Editing a minibinder against chorismate mutase

The starting design is a helical minibinder of 94 residues that rests its first and third helices against a mostly helical surface of chorismate mutase from Methyloceanibacter.

Target: MATRAAQNCESMDDVRVEIDRIDEQMVDLICERFAYVDRAWQLKKSPADATVPWRIQQVIDKVRARAQKNNLPPELVEALWRQMIGWFIQYEEENLRKESKE

Starting design: SNPILEEMRRLVDELSRVLNRLAQAIEVEAAGQGPEAVEGGETSAELIRKAREIVARLRELLPQAPPGYQVVYRVIINHQEMILERLEERAAAN

Predicted complex (target, then binder):
């Protein structure tokens, strides 16, 4: 029942149990992130707010720096975040086309 | 140290700076101001050309990178190009 540290896993089943737990937590965090990003899009007032390169760069710099500190390849983390950011921009653009002006 | 990866990292960083300046140039031009109001003094048209040259160079280098890095850099380049495309559309709307 207690979580097992990676160095203490004695079988592939031990490893898979912990990976499955982490994957659930990652999805929960992604959902929470999207809720805040979705709210930010609702607060936007103009087309100039839609794609903000300086803010995207700021986010990428932060996640790369955290990856570096934890010995995770920064390029991997950058690619993951760019995929999420890019998908969400397209998702919100589609939703704006569908919504009535209120 | 892999010189292909080093060059690709430099180009990605440069493209990020060019995209930021491009967004500023578009805003300045929409307000009717000249390129002197933008850091570097470049027009949106000049910055678009520079950005496209960098994307082209990155895509030329991509197949020379180690396979695992090809996967991650393809995502990075595709995303930067998507941003560029959105900015090109905004520039054309001026």
């Amino acid at each position: 029942m207690a979580t097992r540290a990676a160095q203490n896993c004695e079988s592939m089943d031990d490893v898979r149990v912990e990976i499955d737990r982490i994957d659930e937590q990652m999805v929960d965090l992604i959902c929470e992130r999207f809720a805040y990003v979705d709210r930010a899009w609702q607060l936007k007032k103009s087309p100039a707010d839609a794609t903000v390169p300086w803010r995207i760069q700021q986010v990428i710099d932060k996640v790369r720096a955290r990856a570096q500190k934890n010995n995770l390849p920064p390029e991997l983390v950058e690619a993951l975040w760019r995929q999420m950011i890019g998908w969400f921009i397209q998702y919100e653009e589609e939703n704006l086309r569908k919504e009535s002006k209120e | 140290s892999n010189p292909i990866l080093e060059e690709m990292r430099r180009l990605v960083d440069e493209l990020s700076r060019v995209l930021n300046r491009l967004a500023q140039a578009i805003e300045v031009e929409a307000a009717g101001q000249g390129p002197e109001a933008v850091e570097g003094g470049e027009t949106s048209a000049e910055l678009i050309r520079k950005a496209r040259e960098i994307v082209a160079r990155l895509r030329e280098l991509l197949p020379q990178a180690p396979p695992g890095y090809q996967v991650v850099y393809r995502v990075i380049i595709n995303h930067q190009e998507m941003i560029l495309e959105r900015l090109e559309e905004r520039a054309a709307a001026n």

The binder's third helix supplies most of the contacts, from Tyr69 beside target Glu75 to Arg90 at the backbone of target Thr51. Its first helix adds Arg9, Ser16 and Ala23. All structures here are computed rather than measured, as is every verdict on whether an edit strengthens, weakens or preserves binding. Each round edits the binder and compares the result with the current lead, initially the starting design.

1. What does N20I/N78D do? Binder Asn20, on the first helix, only grazes target Pro53 and Trp54, while binder Asn78, on the third, has no lasting contact. Prediction: the pair comes out ahead and becomes the current lead. Ile20 settles against Pro53 and Trp54, and Asp78 stays out of contact. A nonpolar side chain plausibly suits those two rings better than an amide, though neither edit is tested alone.

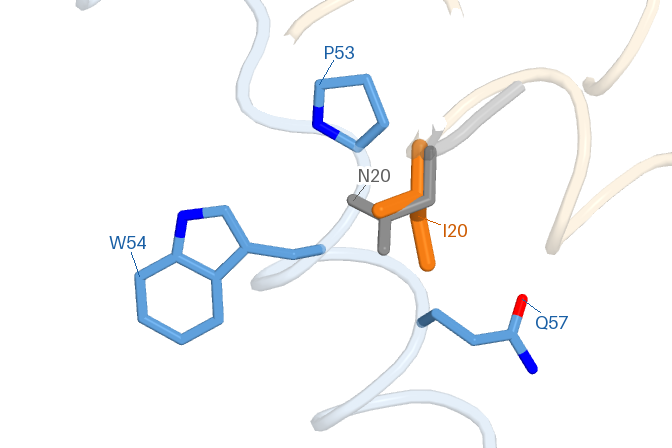
N20I beside target Pro53, Trp54 and Gln57, with the old side chain gray, the new one orange and target residues blue. Each close-up shows one of several predicted models, with close polar atoms joined by dashes; the text follows the consensus of the predictions, so the two can differ.

2. How does Q80N/M82N fare? On the binder's third helix, Gln80 brushes target Arg82, and Met82 lies across target Gly86, Ile89 and Gln90. Prediction: it falls far behind, with no reliable binding pose. Both side chains shorten, and a polar asparagine probably makes a poor cover for the exposed glycine and isoleucine.

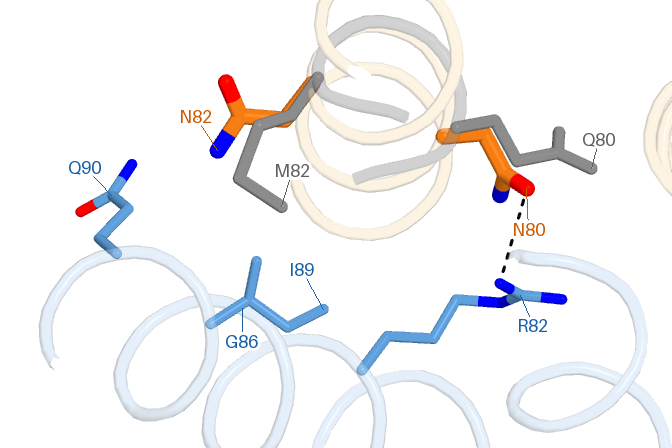
Q80N/M82N with target Arg82, Gly86, Ile89 and Gln90.

3. What about Q80E/M82F, at the same Gln80 and Met82? Prediction: the edits are beneficial, and both are carried forward. Binder Glu80 forms a salt bridge with target Arg82, binder Phe82 rests on target Ile89 and Gln90, and binder His79 gains a hydrogen bond to the backbone of target Arg82. The charge pairing and broad ring may together outweigh a few contacts lost elsewhere, including that of His79 with target Ile85.

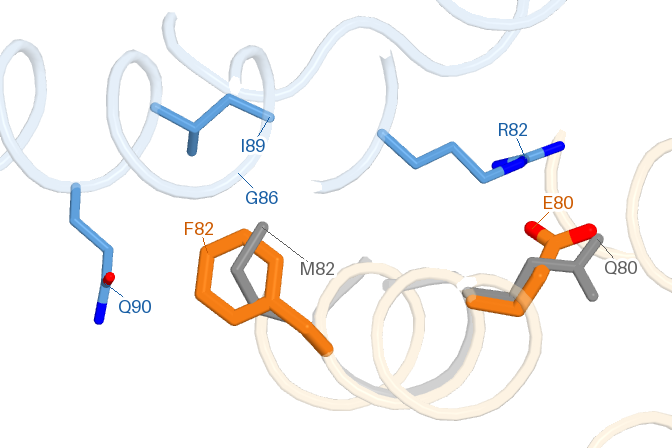
Q80E/M82F with target Arg82, Gly86, Ile89 and Gln90.

4. What follows from R9A/F82V? Binder Arg9 forms a salt bridge with target Glu78 and leans on the like-charged target Arg64, while binder Phe82 covers target Ile89 and Gln90. Prediction: the pair is strongly deleterious, and the binder has no dependable placement. Alanine cannot make the bridge and valine has little reach, so both ends of the interface may suffer.

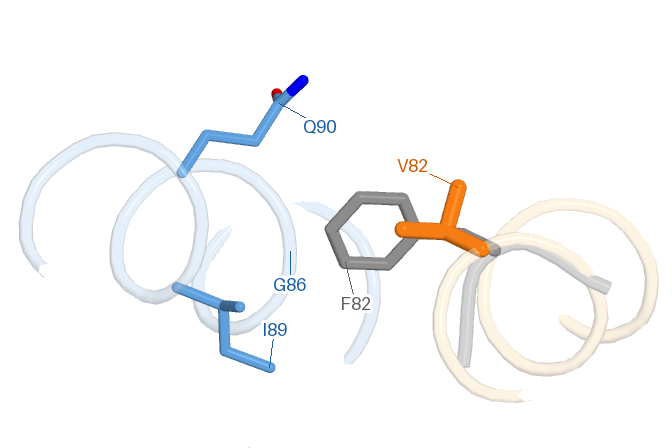
F82V near target Gly86, Ile89 and Gln90, with the variant overlaid on the earlier pose.

5. Does R9D/Y69H help or hurt? Binder Arg9 sits between target Arg64 and Glu78, and binder Tyr69 lies against target Glu75. Prediction: the variant trails by a wide margin and finds no convincing pose. Aspartate removes the like-charge pairing with Arg64 but probably creates another with Glu78. The smaller ring at 69 may also contribute.

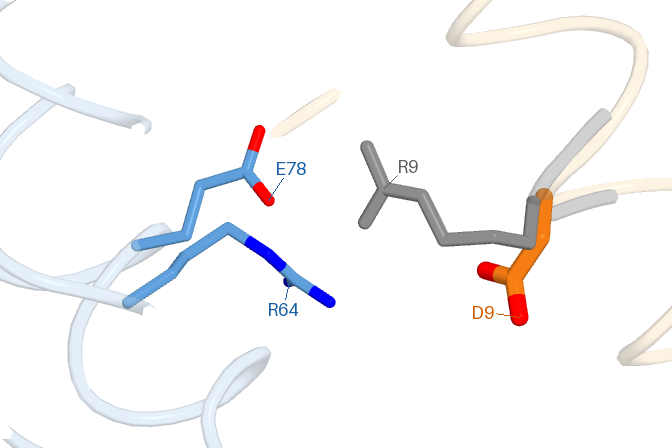
R9D with target Arg64 and Glu78.

6. Where does I20F/H79F land? In the current lead, binder Ile20 touches target Pro53, Trp54 and Gln57, and binder His79 hydrogen-bonds to target Arg82, including its backbone. Prediction: far behind. Phe20 keeps only Trp54. Phe79 reaches target Ile56, Arg82, Ile85 and Gly86 but cannot make the hydrogen bonds, and binder Leu87 leaves target Pro53. The extra nonpolar contact apparently fails to repay these losses.

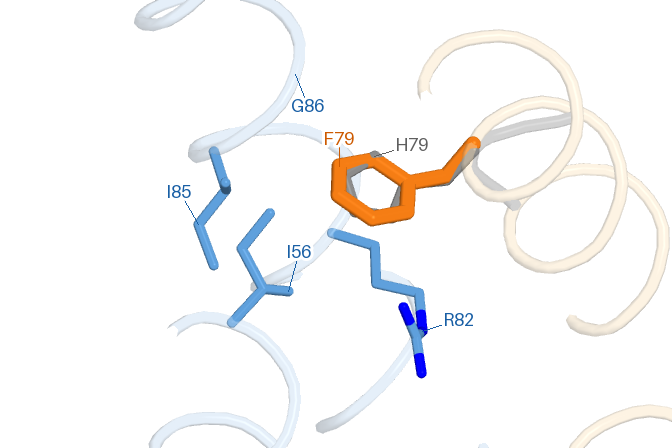
H79F among target Ile56, Arg82, Ile85 and Gly86.

7. And R9Q/H79F, which replaces the binder's partners for target Glu78 and Arg82? Prediction: a large setback. Gln9 hardly reaches Glu78, Phe79 contacts only target Ile56, and binder Val72, Tyr73 and Glu80 each lose a contact. Removing two polar anchors probably lets the binder shift.

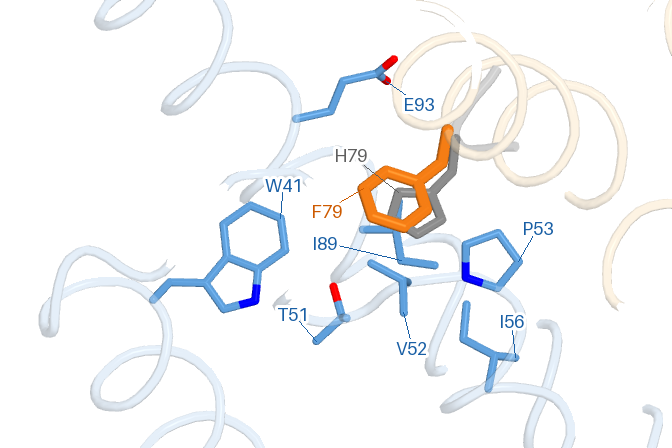
H79F with the old binder overlaid on the new pose, amid target residues including Trp41, Pro53, Ile56 and Ile89.

8. How do the two edits in R9M/R90Q play out? Binder Arg9 pairs with target Glu78, while Arg90, near the end of the binder's third helix, hydrogen-bonds to the backbone of target Ala48 and Thr51. Prediction: they are heavily deleterious, leaving the pose uncertain. Methionine offers length without charge, and glutamine may be too short to reach those backbone groups.

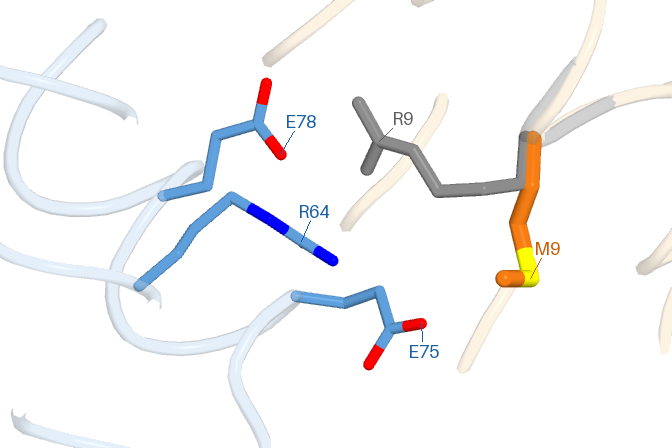
R9M near target Arg64, Glu75 and Glu78, with the variant overlaid on the earlier pose.

9. What happens with A23I/E80A? Binder Ala23 sits against target Pro53, and binder Glu80 pairs with target Arg82. Prediction: the design drops far behind, with no trustworthy pose. Alanine at 80 gives up the salt bridge, and a branched isoleucine may crowd the proline. Either could be responsible.

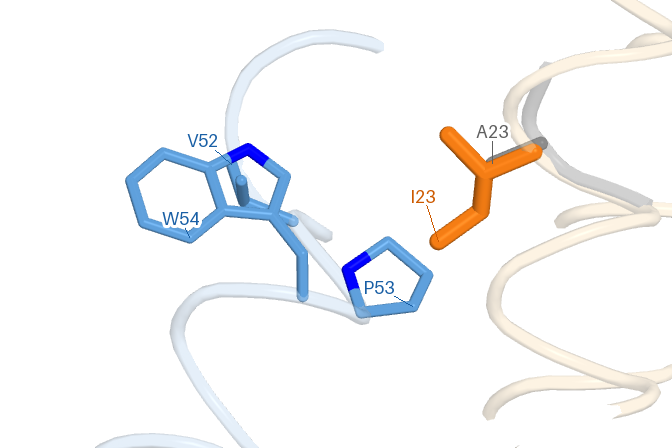
A23I near target Val52, Pro53 and Trp54, with the variant overlaid on the earlier pose.

10. Is I76V/R86Y a gain or a loss? Binder Ile76 nestles among target Glu78, Ala79 and Arg82, while binder Arg86 touches target Thr51 and forms a salt bridge with target Glu93. Prediction: a large loss, and no clear binding arrangement emerges. Valine probably fills the central space less well, and tyrosine has no positive charge to offer Glu93.

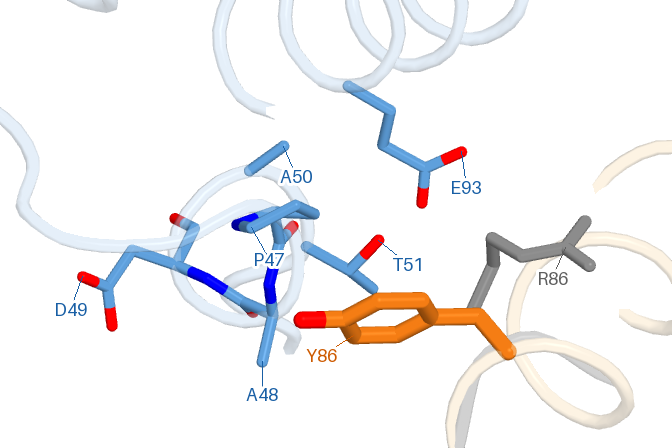
R86Y near target Ala48, Thr51 and Glu93, with the variant overlaid on the earlier pose.

11. What does R9E/F82Y bring? Binder Arg9 bridges to target Glu78, and binder Phe82 lies on target Ile89 and Gln90. Prediction: it comes out far behind, without a settled pose. Glu9 would probably repel Glu78, and the hydroxyl added at 82 may be awkward to accommodate. Every replacement of Arg9 so far removes its positive charge, though always alongside another edit.

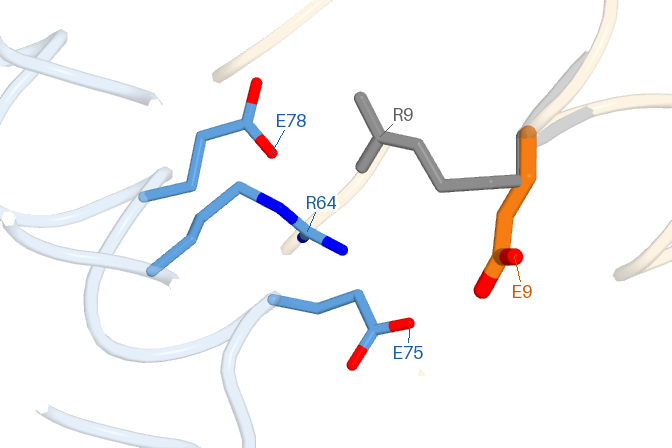
R9E near target Arg64, Glu75 and Glu78, with the variant overlaid on the earlier pose.

12. How does F82M/R90L compare? It restores the binder's original methionine in place of the ring on target Ile89 and Gln90, and replaces the arginine bonded to target Ala48 and Thr51. Prediction: the combination is strongly deleterious. Met82 touches only target Gly86, Leu90 makes no lasting contact, and binder His79 loses its backbone hydrogen bond. Methionine supports a pose in earlier designs, so losing Arg90 may well be part of the cost.

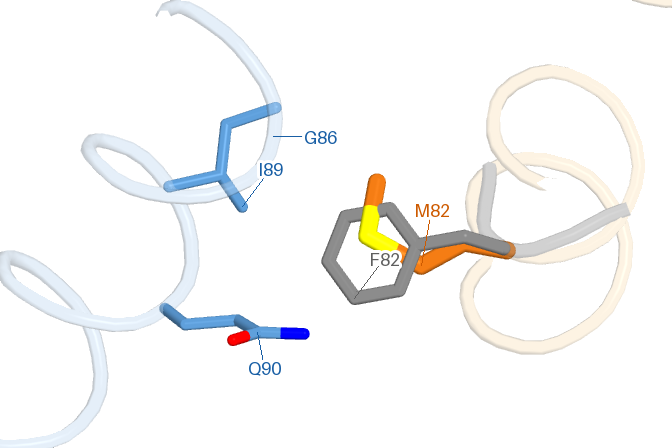
F82M with target Gly86, Ile89 and Gln90.

13. What comes of S16E/G68S? Binder Ser16 hydrogen-bonds to target Gln57, and binder Gly68 has no regular partner on the target. Prediction: the variant lags far behind. Glu16 touches Gln57 without the hydrogen bond and forms a salt bridge with target Arg82, while Ser68 stays out of contact. Binder His79 loses its backbone bond to that arginine and binder Glu80 no longer rests against it, so the new bridge may disturb an existing network.

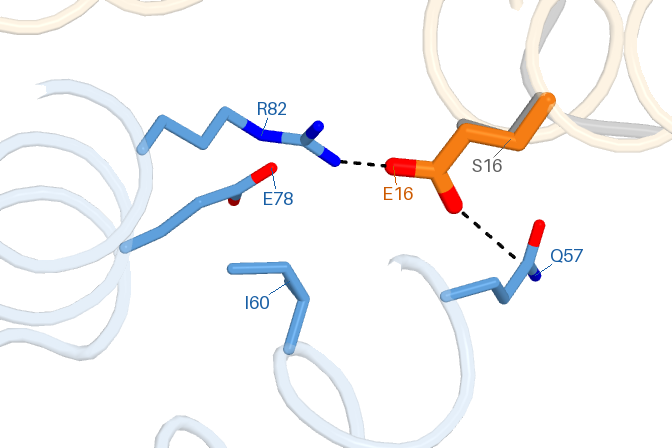
S16E with target Gln57, Ile60, Glu78 and Arg82.

14. What about S16I/H79E, where binder Ser16 and His79 hydrogen-bond to target Gln57 and Arg82 respectively? Prediction: the pair is severely deleterious, and the binder cannot be placed reliably. Isoleucine has no hydroxyl for Gln57. Glutamate might seem a match for an arginine, but it cannot donate a hydrogen bond to the backbone as histidine can.

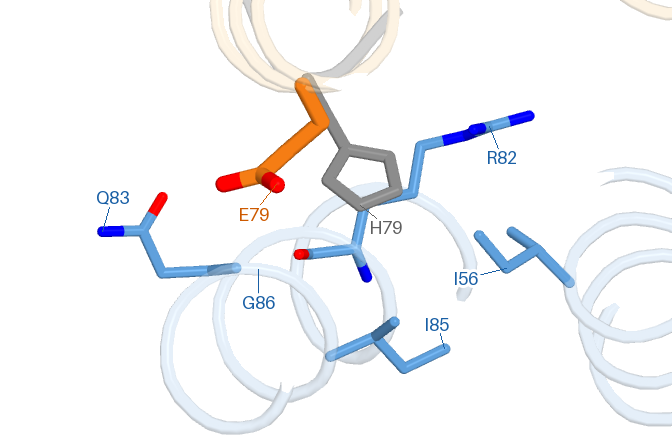
H79E near target Ile56, Arg82, Ile85 and Gly86, with the variant overlaid on the earlier pose.

15. How does V72L/E89Y fare? On the binder's third helix, Val72 contacts target Glu75, Leu76 and Ala79, while Glu89 has no lasting contact. Prediction: it comes out ahead and becomes the current lead. Leu72 keeps the same three neighbors, and Tyr89 stays off the target. Leucine may fill this largely nonpolar patch better and generally favors helices more than valine, but the contacts alone do not explain the gain.

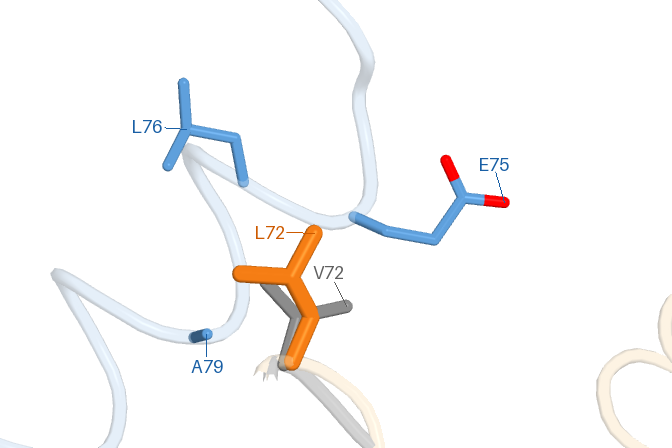
V72L with target Glu75, Leu76 and Ala79.

16. What is the effect of F82Y/R90E? Binder Phe82 now spans target Gly86, Ile89 and Gln90, and binder Arg90 holds the backbone of target Ala48 and Thr51. Prediction: a steep fall behind the current lead. Tyr82 keeps Ile89 and Gln90 but loses Gly86, Glu90 finds no stable partner, and binder Arg86 parts from Thr51. Glutamate cannot donate hydrogen bonds to backbone carbonyls, which probably loosens this end.

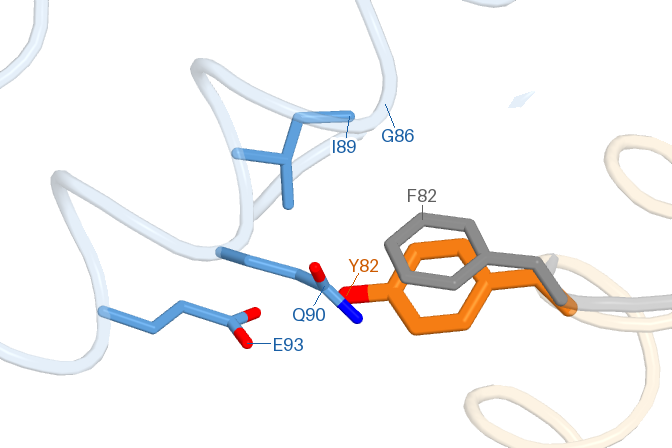
F82Y with target Gly86, Ile89, Gln90 and Glu93.

17. Where does Y73L/V75F leave the design? Binder Tyr73 lies along target Glu75, and binder Val75 meets target Ala79. Prediction: far behind, with no credible pose. Leucine lacks tyrosine's flat, polar-tipped ring, and phenylalanine may be too bulky where the two helices approach closely.

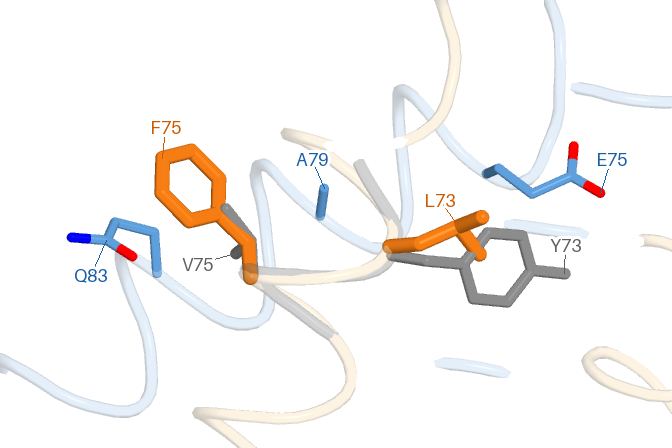
Y73L/V75F near target Glu75, Ala79 and Gln83, with the variant overlaid on the earlier pose.

18. What does I20Q/A23L do? Binder Ile20 contacts target Pro53, Trp54 and Gln57, and binder Ala23 also touches Pro53. Prediction: the edits are deleterious, though less so than the earlier setbacks. Both new residues keep those neighbors, but binder Arg90 loses its hydrogen bonds to target Ala48 and Thr51. Extra bulk at 23 may nudge this end out of place, and glutamine is probably a poorer match for the rings.

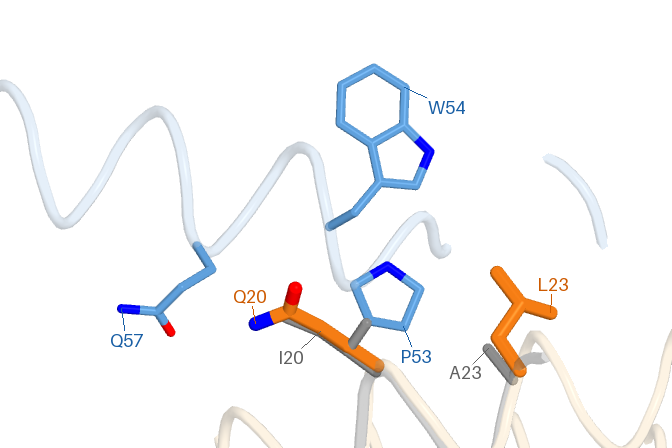
I20Q/A23L with target Pro53, Trp54 and Gln57.

19. How does Y73L/L87H turn out? Binder Tyr73 rests on target Glu75, and binder Leu87 on target Pro53. Prediction: it finishes far behind, and its pose is unreliable. Histidine brings polarity to a nonpolar contact. Y73L also appears in round 17, which casts suspicion on it without isolating it.

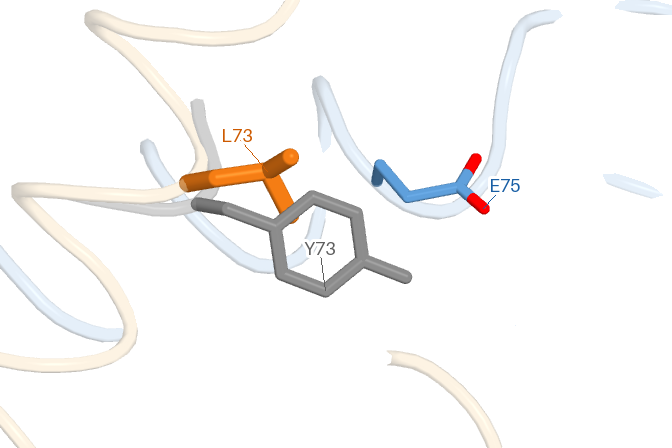
Y73L near target Glu75, with the variant overlaid on the earlier pose.

The best design overall is the lead from round 15, carrying N20I/V72L/N78D/Q80E/M82F/E89Y. It comes out far ahead of the starting design in the prediction, and its modelled interface is well defined.

Final design: SNPILEEMRRLVDELSRVLIRLAQAIEVEAAGQGPEAVEGGETSAELIRKAREIVARLRELLPQAPPGYQVLYRVIIDHEEFILERLEYRAAAN

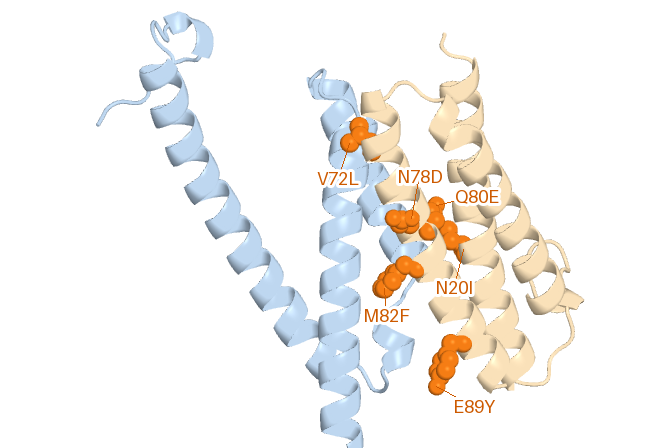
The final complex, with the target pale blue, the binder pale orange and side chains that differ from the start as orange spheres.

What does this target want from a binder? Because every edit comes in a pair, individual preferences remain inferences. The predictions favor nonpolar side chains of the right size: binder Ile20, a small Ala23 and Leu87 around target Pro53, Leu72, Val75 and Ile76 around target Ala79, and Phe82 over target Gly86, Ile89 and Gln90. Binder Ile83 meets target Ile56 but is never varied, and binder Tyr69 and Tyr73 flank target Glu75.

The predictions also favor specific polar partners: binder Arg9 for target Glu78, Arg86 for target Glu93, Arg90 for the backbone of target Ala48 and Thr51, Ser16 for target Gln57, and both His79 and Glu80 for target Arg82. They disfavor designs that remove these arginines, enlarge binder positions 16, 23 or 75, put a small or polar residue at 82, or trade the hydrogen bonds of His79 for more nonpolar contact.